The target is a DUF3263 domain-containing protein from Actinomycetota.

Target sequence, possibly one domain of the protein: MSYPQDFAAAAEASGIDVRAQQILDFEREWWRYAGAKEQAVKEQFDLSPTRYYQLLNRVIDDEAALAYDPMLVKRLRRLRAARQRQRAENRLGADAR

Starting nanobody, numbered sequentially rather than by an antibody scheme: QVQLVESGGGLVQPGGSLRLSCAASGSTSNIASMGWYRQAPGEQRESVASMTRGGLAAYADSVKGRFTISRDNAKNTVALQMNSLKPEDTAVYYCHAWEVNPDSDRDYWGQGTQVTVSS

A model of the two together, with the target as the first chain:
Amino acid sequence: MSYPQDFAAAAEASGIDVRAQQILDFEREWWRYAGAKEQAVKEQFDLSPTRYYQLLNRVIDDEAALAYDPMLVKRLRRLRAARQRQRAENRLGADAR
Amino acid sequence: QVQLVESGGGLVQPGGSLRLSCAASGSTSNIASMGWYRQAPGEQRESVASMTRGGLAAYADSVKGRFTISRDNAKNTVALQMNSLKPEDTAVYYCHAWEVNPDSDRDYWGQGTQVTVSS
């Protein structure tokens, strides 16, 4: 096994914990499990959906996660922002006229 | 309230193998994952491998293909099979358990076991 000397500076900056890596790897590949994502989360982590998404949100805000898989993390941040906009629009969409 | 007991460390030649084992006891119902961290002299503790209750494993890049984590949920034990050991693997290895509750999470650590890879 070769030592990745060319990645030394980036690896030091990433410093990703294997638990955070595990959540990101699951996010990349969960669609391969049968059933809904929340079922897969329960089977693989034994976590409630609420707790899982709290942890995912902490992971994707970490610079180490961005260094580990920048395309995935950017996509996950966009998905979160889109959901937040949709919820805000739903609250503001009440028709008083 | 989780206690971790490690075993299996020792001295081995480069290219050799060791198997670490860890048993968890106490209030283990909320342990989401168990795994291994290591710390060499003068360095920060780093994650090595983790396995969730559902059997999903992750490994640090430096050990992929050489180390294998396994877990027995009925016995609340985790093991780390370390093959093709290198001097760079020399460190104190700590068993770790990650407790995740509705409002908080907590880390539990074993006392550590020394692994030395040397001629």
């Amino acid at each position: 096994m070769s030592y990745p000397q060319d990645f030394a500076a980036a690896a030091e900056a990433s410093g990703i914990d294997v638990r955070a890596q595990q959540i990101l790897d699951f996010e990349r590949e969960w669609w391969r499990y049968a059933g809904a994502k929340e079922q897969a989360v329960k089977e693989q982590f034994d976590l409630s959906p609420t707790r899982y998404y709290q942890l995912l949100n902490r992971v994707i805000d970490d610079e180490a996660a961005l260094a580990y898989d920048p395309m995935l993390v950017k996509r996950l941040r966009r998905l979160r922002a889109a959901r937040q906009r949709q919820r805000a629009e739903n609250r503001l969409g009440a028709d008083a006229r | 309230q989780v206690q971790l007991v490690e075993s299996g460390g020792g001295l081995v030649q480069p290219g050799g193998s060791l198997r670490l084992s860890c048993a968890a006891s106490g209030s283990t119902s909320n342990i989401a994952s168990m795994g291994w961290y290591r710390q060499a002299p003068g360095e920060q503790r780093e994650s090595v491998a983790s396995m969730t209750r559902g059997g999903l494993a992750a490994y640090a890049d430096s050990v992929k293909g050489r180390f294998t984590i396994s877990r027995d949920n009925a016995k609340n034990t985790v093991a780390l099979q370390m093959n093709s050991l290198k001097p760079e693997d020399t460190a104190v290895y700590y068993c770790h358990a990650w407790e995740v509750n509705p409002d908080s999470d907590r880390d539990y650590w074993g006392q550590g076991t020394q692994v030395t890879v040397s001629s």

All structures and binding effects here are computed predictions, not measurements.

What do the binder edits Y59->S and D105->E do to the starting design, our first reference? In CDR2, the backbone of Y59 hydrogen-bonds to target Q21; in CDR3, D105 forms a salt bridge with target R51.

Prediction: The pair is expected to enhance affinity and becomes the reference. S59 keeps the backbone bond, while E105 bridges both target R51 and R58. Glutamate's longer reach may explain the gain, though the edits are not tested separately.

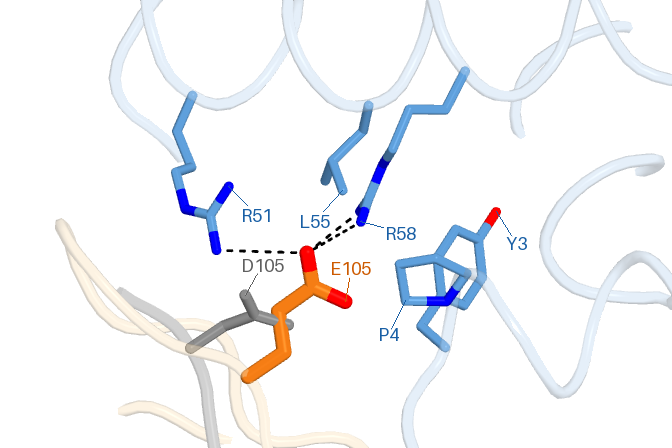
D105->E near target R51 and R58, with the old side chain gray, the new one orange and target residues blue. Dashes in these pictures mark polar contacts in a single prediction; the description keeps to bonds found in a majority of the models.

What follows from S59->G with V100->R? Binder S59 bonds to target Q21, and V100 in CDR3 rests against target L47 and R51.

Prediction: Binding is much less likely, by the model, which cannot place the binder reliably. Arginine may be repelled by target R51, and glycine may loosen the backbone.

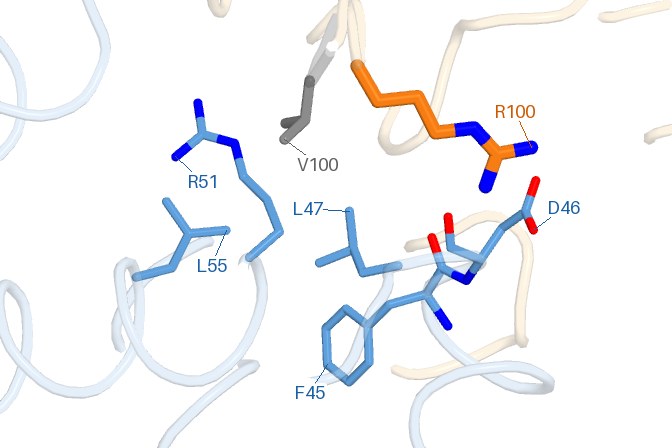
V100->R overlaid on the reference pose, near target L47 and R51.

How do T52->S and G54->T fare in CDR2? Binder T52 contacts target Q22 and F45, and both T52 and the G54 backbone hydrogen-bond to the backbone of target Q44.

Prediction: They are predicted to be strongly deleterious, leaving no dependable pose. Serine lacks threonine's packing methyl, and a side chain at 54 may obstruct the close backbone approach.

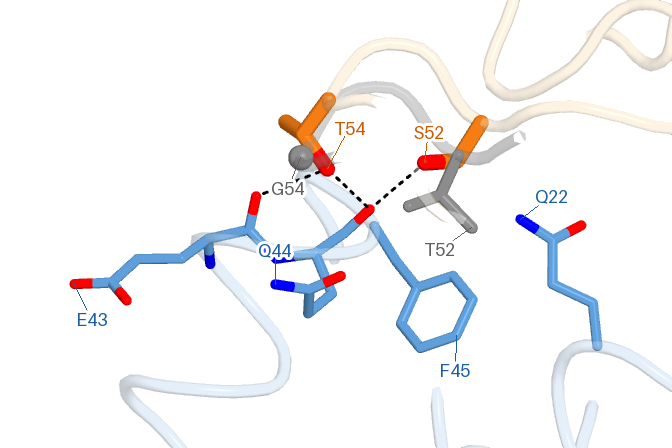
T52->S and G54->T near target Q22, Q44 and F45.

What about T52->G with S59->Y? Binder T52 sits against target Q22, Q44 and F45, and S59 bonds to target Q21.

Prediction: Predicted binding is reduced. Y59 keeps the bond, but G52 only grazes target Q22 and Q44. New contacts from binder R53 and A58 apparently cannot replace threonine's packing and hydrogen bond.

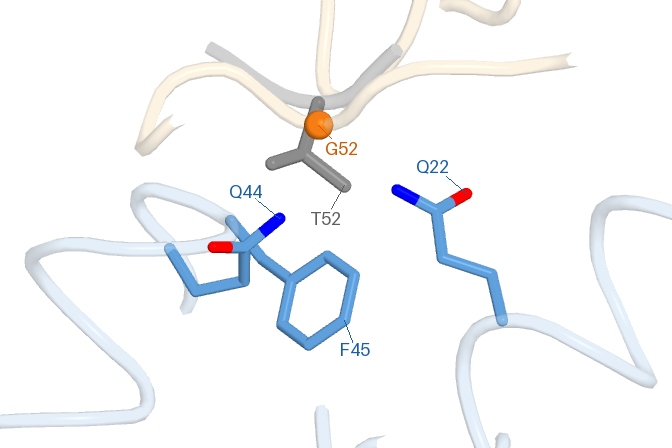
T52->G near target Q22, Q44 and F45.

What happens with G54->H and W98->D? Binder G54 pairs with the target Q44 backbone, and W98 in CDR3 lies against target R19 and L55.

Prediction: Expected affinity falls sharply, and the placement becomes uncertain. Aspartate could complement R19 but cannot supply tryptophan's broad surface, and histidine may crowd position 54.

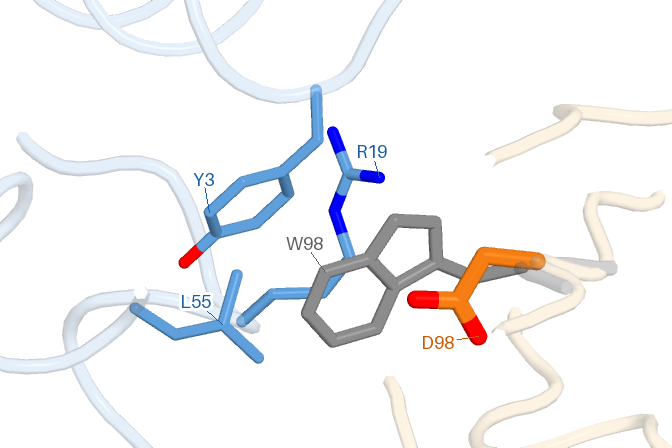
W98->D overlaid on the reference pose, near target R19 and L55.

What is the effect of A58->R with E105->S? Binder A58 in CDR2 touches target Q22, and E105 pairs with target R51 and R58.

Prediction: This variant is far less likely to bind, by the model, and has no convincing pose. Serine cannot form salt bridges, and arginine may be too large for alanine's place.

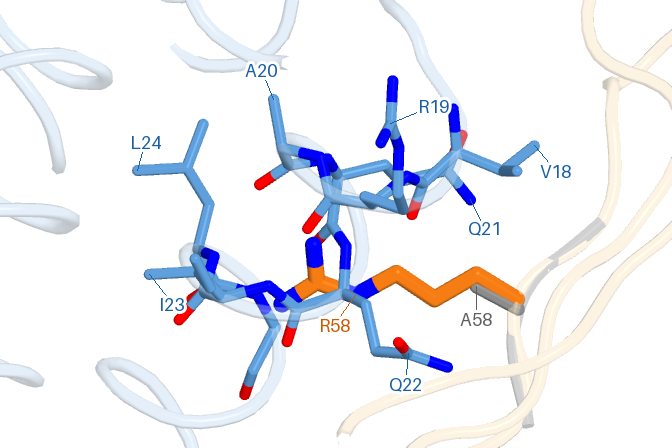
A58->R overlaid on the reference pose, near target V18, Q21, Q22 and D25.

How does the binder respond to S50->I and N101->Y? Its S50 in CDR2 touches target V18 and hydrogen-bonds to Q22; the backbone of its N101 in CDR3 bonds to target R51.

Prediction: Predicted binding is greatly reduced, with no trustworthy pose. Isoleucine removes a hydroxyl suited to Q22 and adds bulk, while tyrosine might disturb the CDR3 loop.

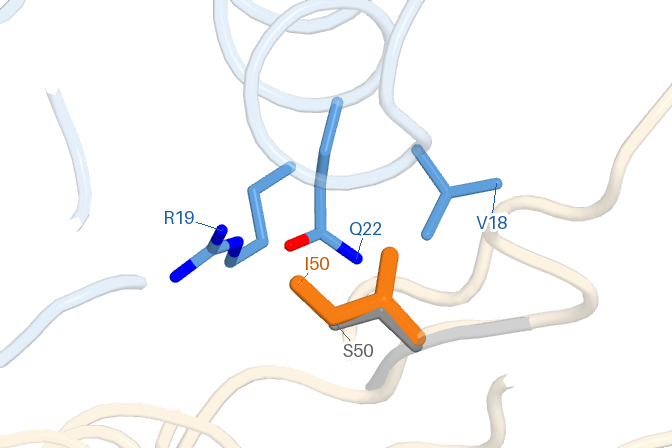
S50->I overlaid on the reference pose, near target V18, R19 and Q22.

What do V100->Q and S104->D do in CDR3? Binder V100 contacts target L47 and R51, and the S104 backbone bonds to R51.

Prediction: The pair is predicted to be highly deleterious, and no clear pose emerges. Glutamine may suit the greasy L47 poorly, and aspartate may alter the loop despite its complementary charge.

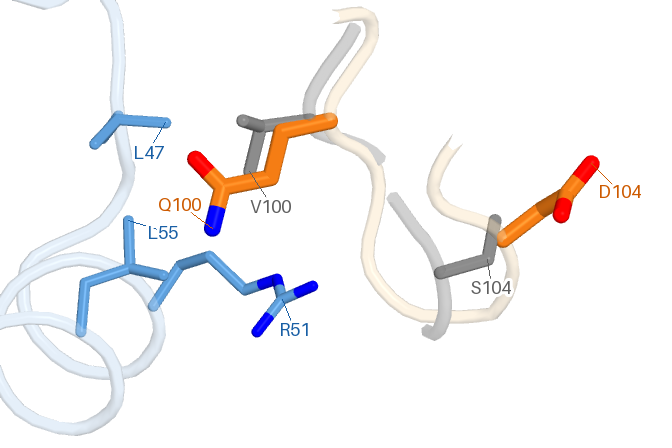
V100->Q and S104->D overlaid on the reference pose, near target L47 and R51.

What comes of S33->M with E105->W? Binder S33 in CDR1 only brushes target R19, while E105 forms salt bridges with target R51 and R58.

Prediction: A large drop in affinity is expected. M33 packs against target R19, I23 and F45, and W105 against L55 and R58, but the salt bridges vanish and binder L56 leaves target F26. Added packing seems a poor trade for charge pairing.

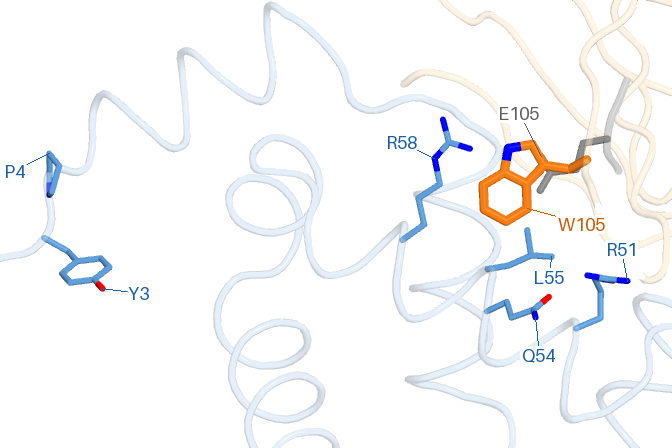
E105->W near target R51, L55 and R58.

How do S29->Q and L56->I compare with the reference? Binder S29 in CDR1 skims target D46; L56 in CDR2 contacts target Q22, F26 and F45, with a backbone bond to Q22.

Prediction: The variant is less likely to bind, by the model. Q29 stays peripheral, and I56 keeps the bond but trades target F26 for Q44. Despite new contacts from binder A58 and K64, losing the aromatic partner may be costly.

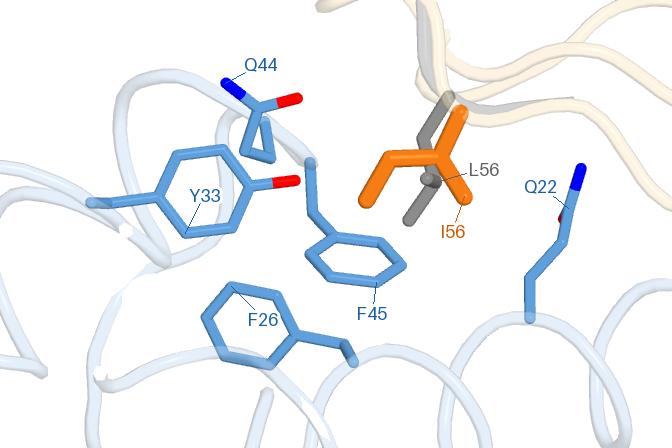
L56->I near target Q22, F26, Q44 and F45.

What happens in CDR2 with R53->P and G54->S? Binder R53 forms a salt bridge with target D46, and G54 bonds to the target Q44 backbone.

Prediction: These edits are expected to reduce affinity severely, and the pose is unresolved. Proline removes the charge and restricts the backbone, and even serine may not fit a turn suited to glycine.

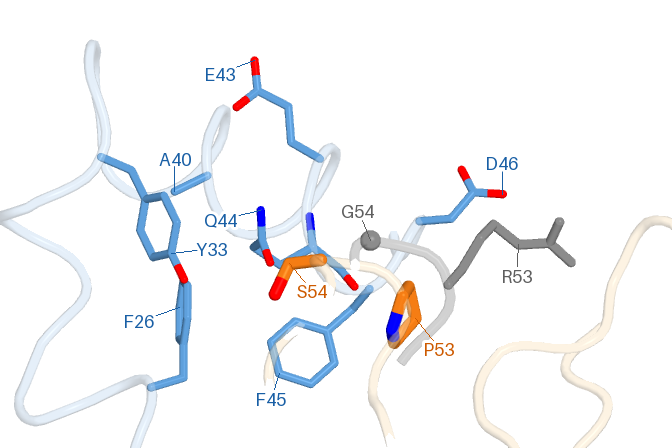
R53->P and G54->S overlaid on the reference pose, near target Q44, F45 and D46.

What if T52->G is paired with A58->S? Binder T52 engages target Q22, Q44 and F45, and A58 touches target Q22.

Prediction: Predicted binding is much reduced. The binder shifts, leaving G52 faintly touching target P70 and S58 without a steady partner; binder Y37, S47 and R53 also lose contacts. Threonine probably helps hold CDR2 in position.

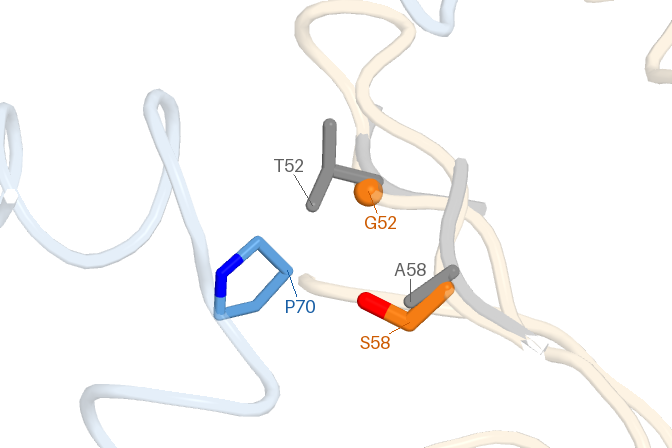
T52->G and A58->S near target P70, with the reference binder overlaid on the new pose.

What is the result of D103->N with E105->V in CDR3? Binder D103 lightly touches target R51, and E105 pairs with both R51 and R58.

Prediction: The effect is predicted to be strongly deleterious. N103 remains marginal, V105 hardly reaches target R51 and L55, and binder S104 loses its bond to R51. Removing negative charge beside these arginines is the likely cause.

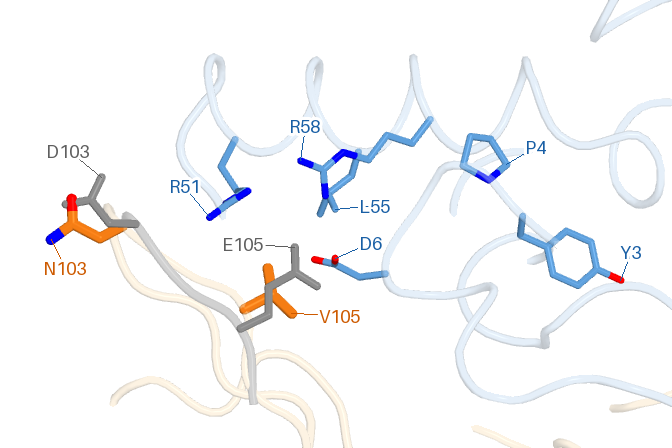
D103->N and E105->V near target R51, L55 and R58.

How do R53->K and S59->Y fare together? Binder R53 pairs with target D46, and the S59 backbone bonds to target Q21.

Prediction: They are predicted to be roughly neutral, and the reference stays. Lysine preserves the salt bridge and tyrosine the backbone bond. This suggests that D105->E and T52->G drove the earlier results involving serine or tyrosine at 59.

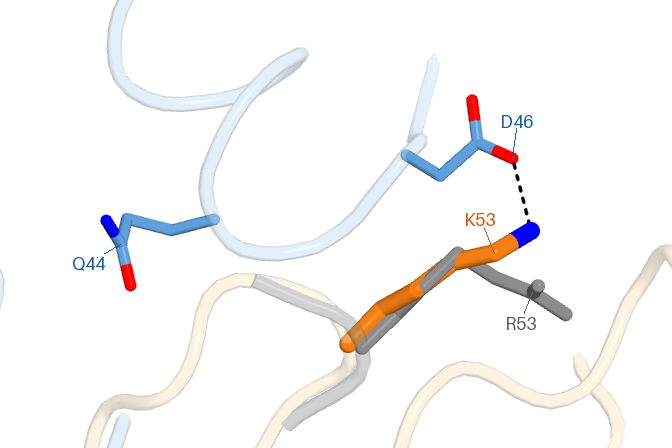
R53->K near target Q44 and D46.

What do S33->A and V100->L bring? Binder S33 has little contact with target R19, while V100 sits against target L47 and R51.

Prediction: The variant is much less likely to bind, by the model, and lacks a reliable pose. Leucine is still hydrophobic, so valine's compact shape may matter, though the hydroxyl lost at 33 could also contribute.

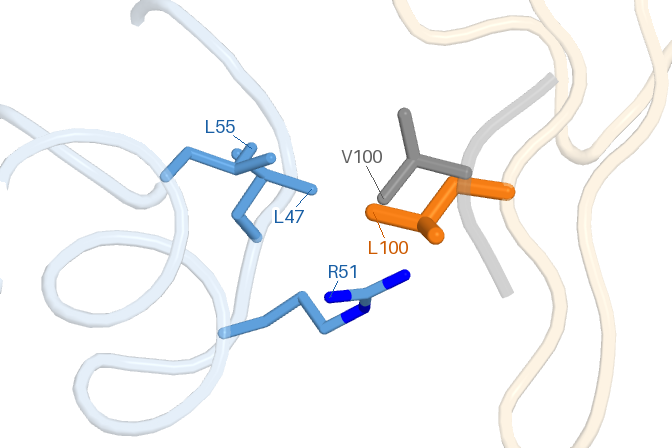
V100->L overlaid on the reference pose, near target L47, R51 and L55.

What follows from H96->N and S104->F in CDR3? Binder H96 leans on target R19, and the S104 backbone bonds to target R51.

Prediction: Affinity is expected to decrease. Both new residues only graze those partners. Asparagine probably offers R19 less surface than a ring does, and phenylalanine may displace the loop backbone.

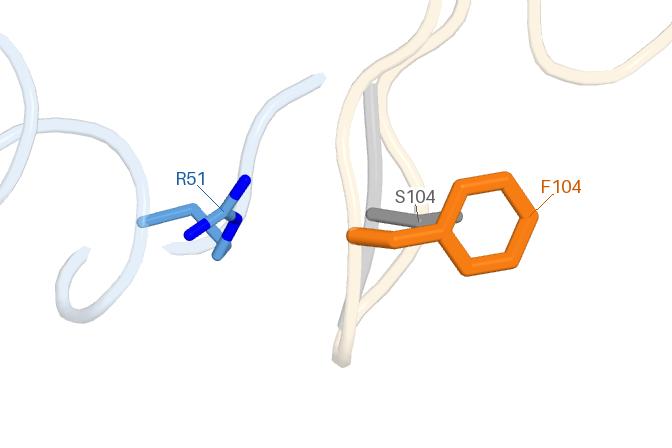
S104->F beside target R51.

How does the design respond to R53->D and S104->P? Binder R53 pairs with target D46, and S104 bonds through its backbone to target R51.

Prediction: Predicted binding drops steeply, with no settled pose. Aspartate likely repels D46, and proline may reshape the loop around R51.

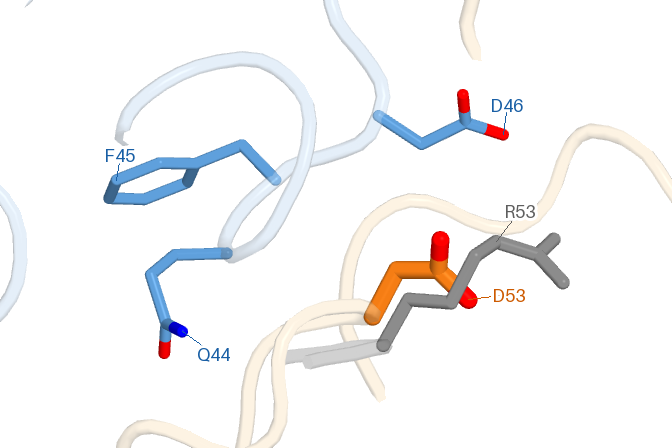
R53->D overlaid on the reference pose, near target Q44, F45 and D46.

What do A32->V and S33->T do in CDR1? Binder A32 and S33 make only slight contact with target F45 and R19, respectively.

Prediction: The pair is predicted to be beneficial and becomes the reference. V32 packs against target F45 and L47, while T33 brushes R19 and Q22. Binder L56 and P102 gain backbone bonds to target Q44 and R51, respectively, although binder R53 loses its salt bridge to target D46. Better hydrophobic filling by valine is plausible, but neither edit is isolated.

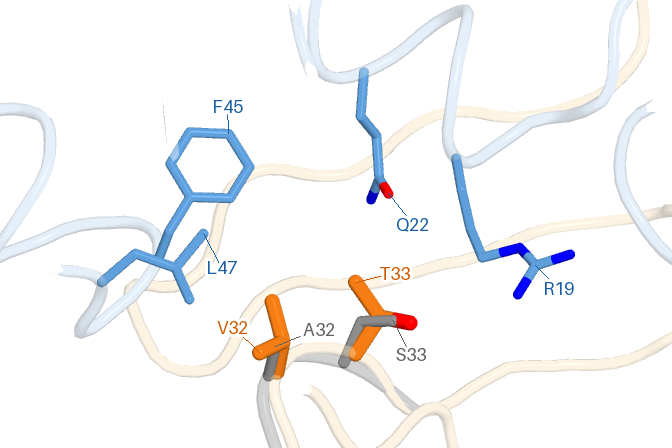
A32->V and S33->T near target R19, Q22, F45 and L47.

What is the effect of A58->S with E99->D? Binder A58 now rests against target Q21 and Q22, and E99 in CDR3 has no lasting target contact.

Prediction: Expected affinity is greatly reduced. S58 still touches Q22 and hydrogen-bonds to target D25, D99 finds no steady partner, and binder P102 loses its bond to target R51. These contacts do not readily explain so large a loss.

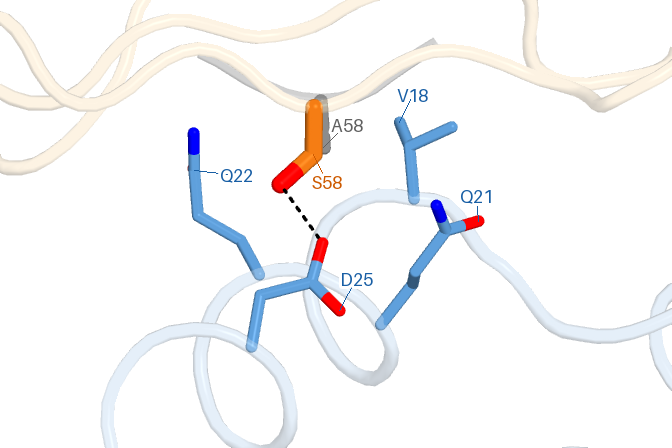
A58->S near target Q21, Q22 and D25.

The best design carries A32->V, S33->T, Y59->S and D105->E. Its predicted binding is much improved over the start, with moderate confidence in the modelled interface.

Final sequence: QVQLVESGGGLVQPGGSLRLSCAASGSTSNIVTMGWYRQAPGEQRESVASMTRGGLAASADSVKGRFTISRDNAKNTVALQMNSLKPEDTAVYYCHAWEVNPDSERDYWGQGTQVTVSS

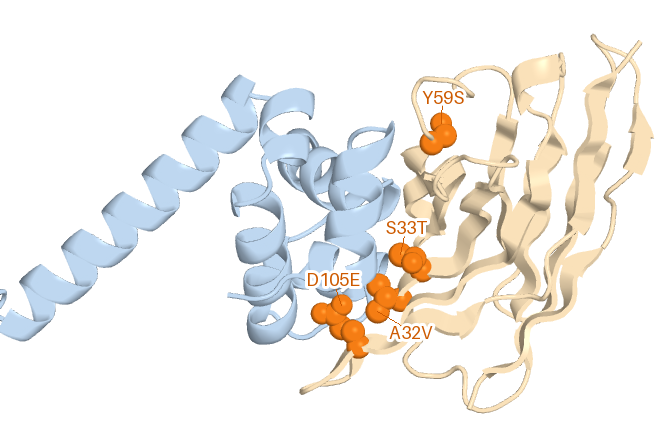
The final complex, with the target pale blue, the binder pale orange and the edited side chains as orange spheres.

Because the edits come in pairs, preferences at single positions are inferences. The predictions favor an acidic binder residue at 105, preferably glutamate, facing target R51 and R58, with the neighboring CDR3 backbone bonding to R51. They favor compact valines at binder 32 and 100 around target F45 and L47, and leucine at 56 against target F26. Target R19 is met by the rings of binder H96 and W98, together with the unedited Y37 and D107.

Along target Q21, Q22 and Q44, the predictions favor small side chains and close hydrogen bonding from binder S50, T52, G54 and A58. Binder position 59 accepts serine or tyrosine, and 53 accepts lysine or arginine, although its salt bridge appears dispensable. They disfavor removing the charge at 105, adding a side chain at 54, trimming T52, enlarging V100, replacing S104 or placing like charges face to face.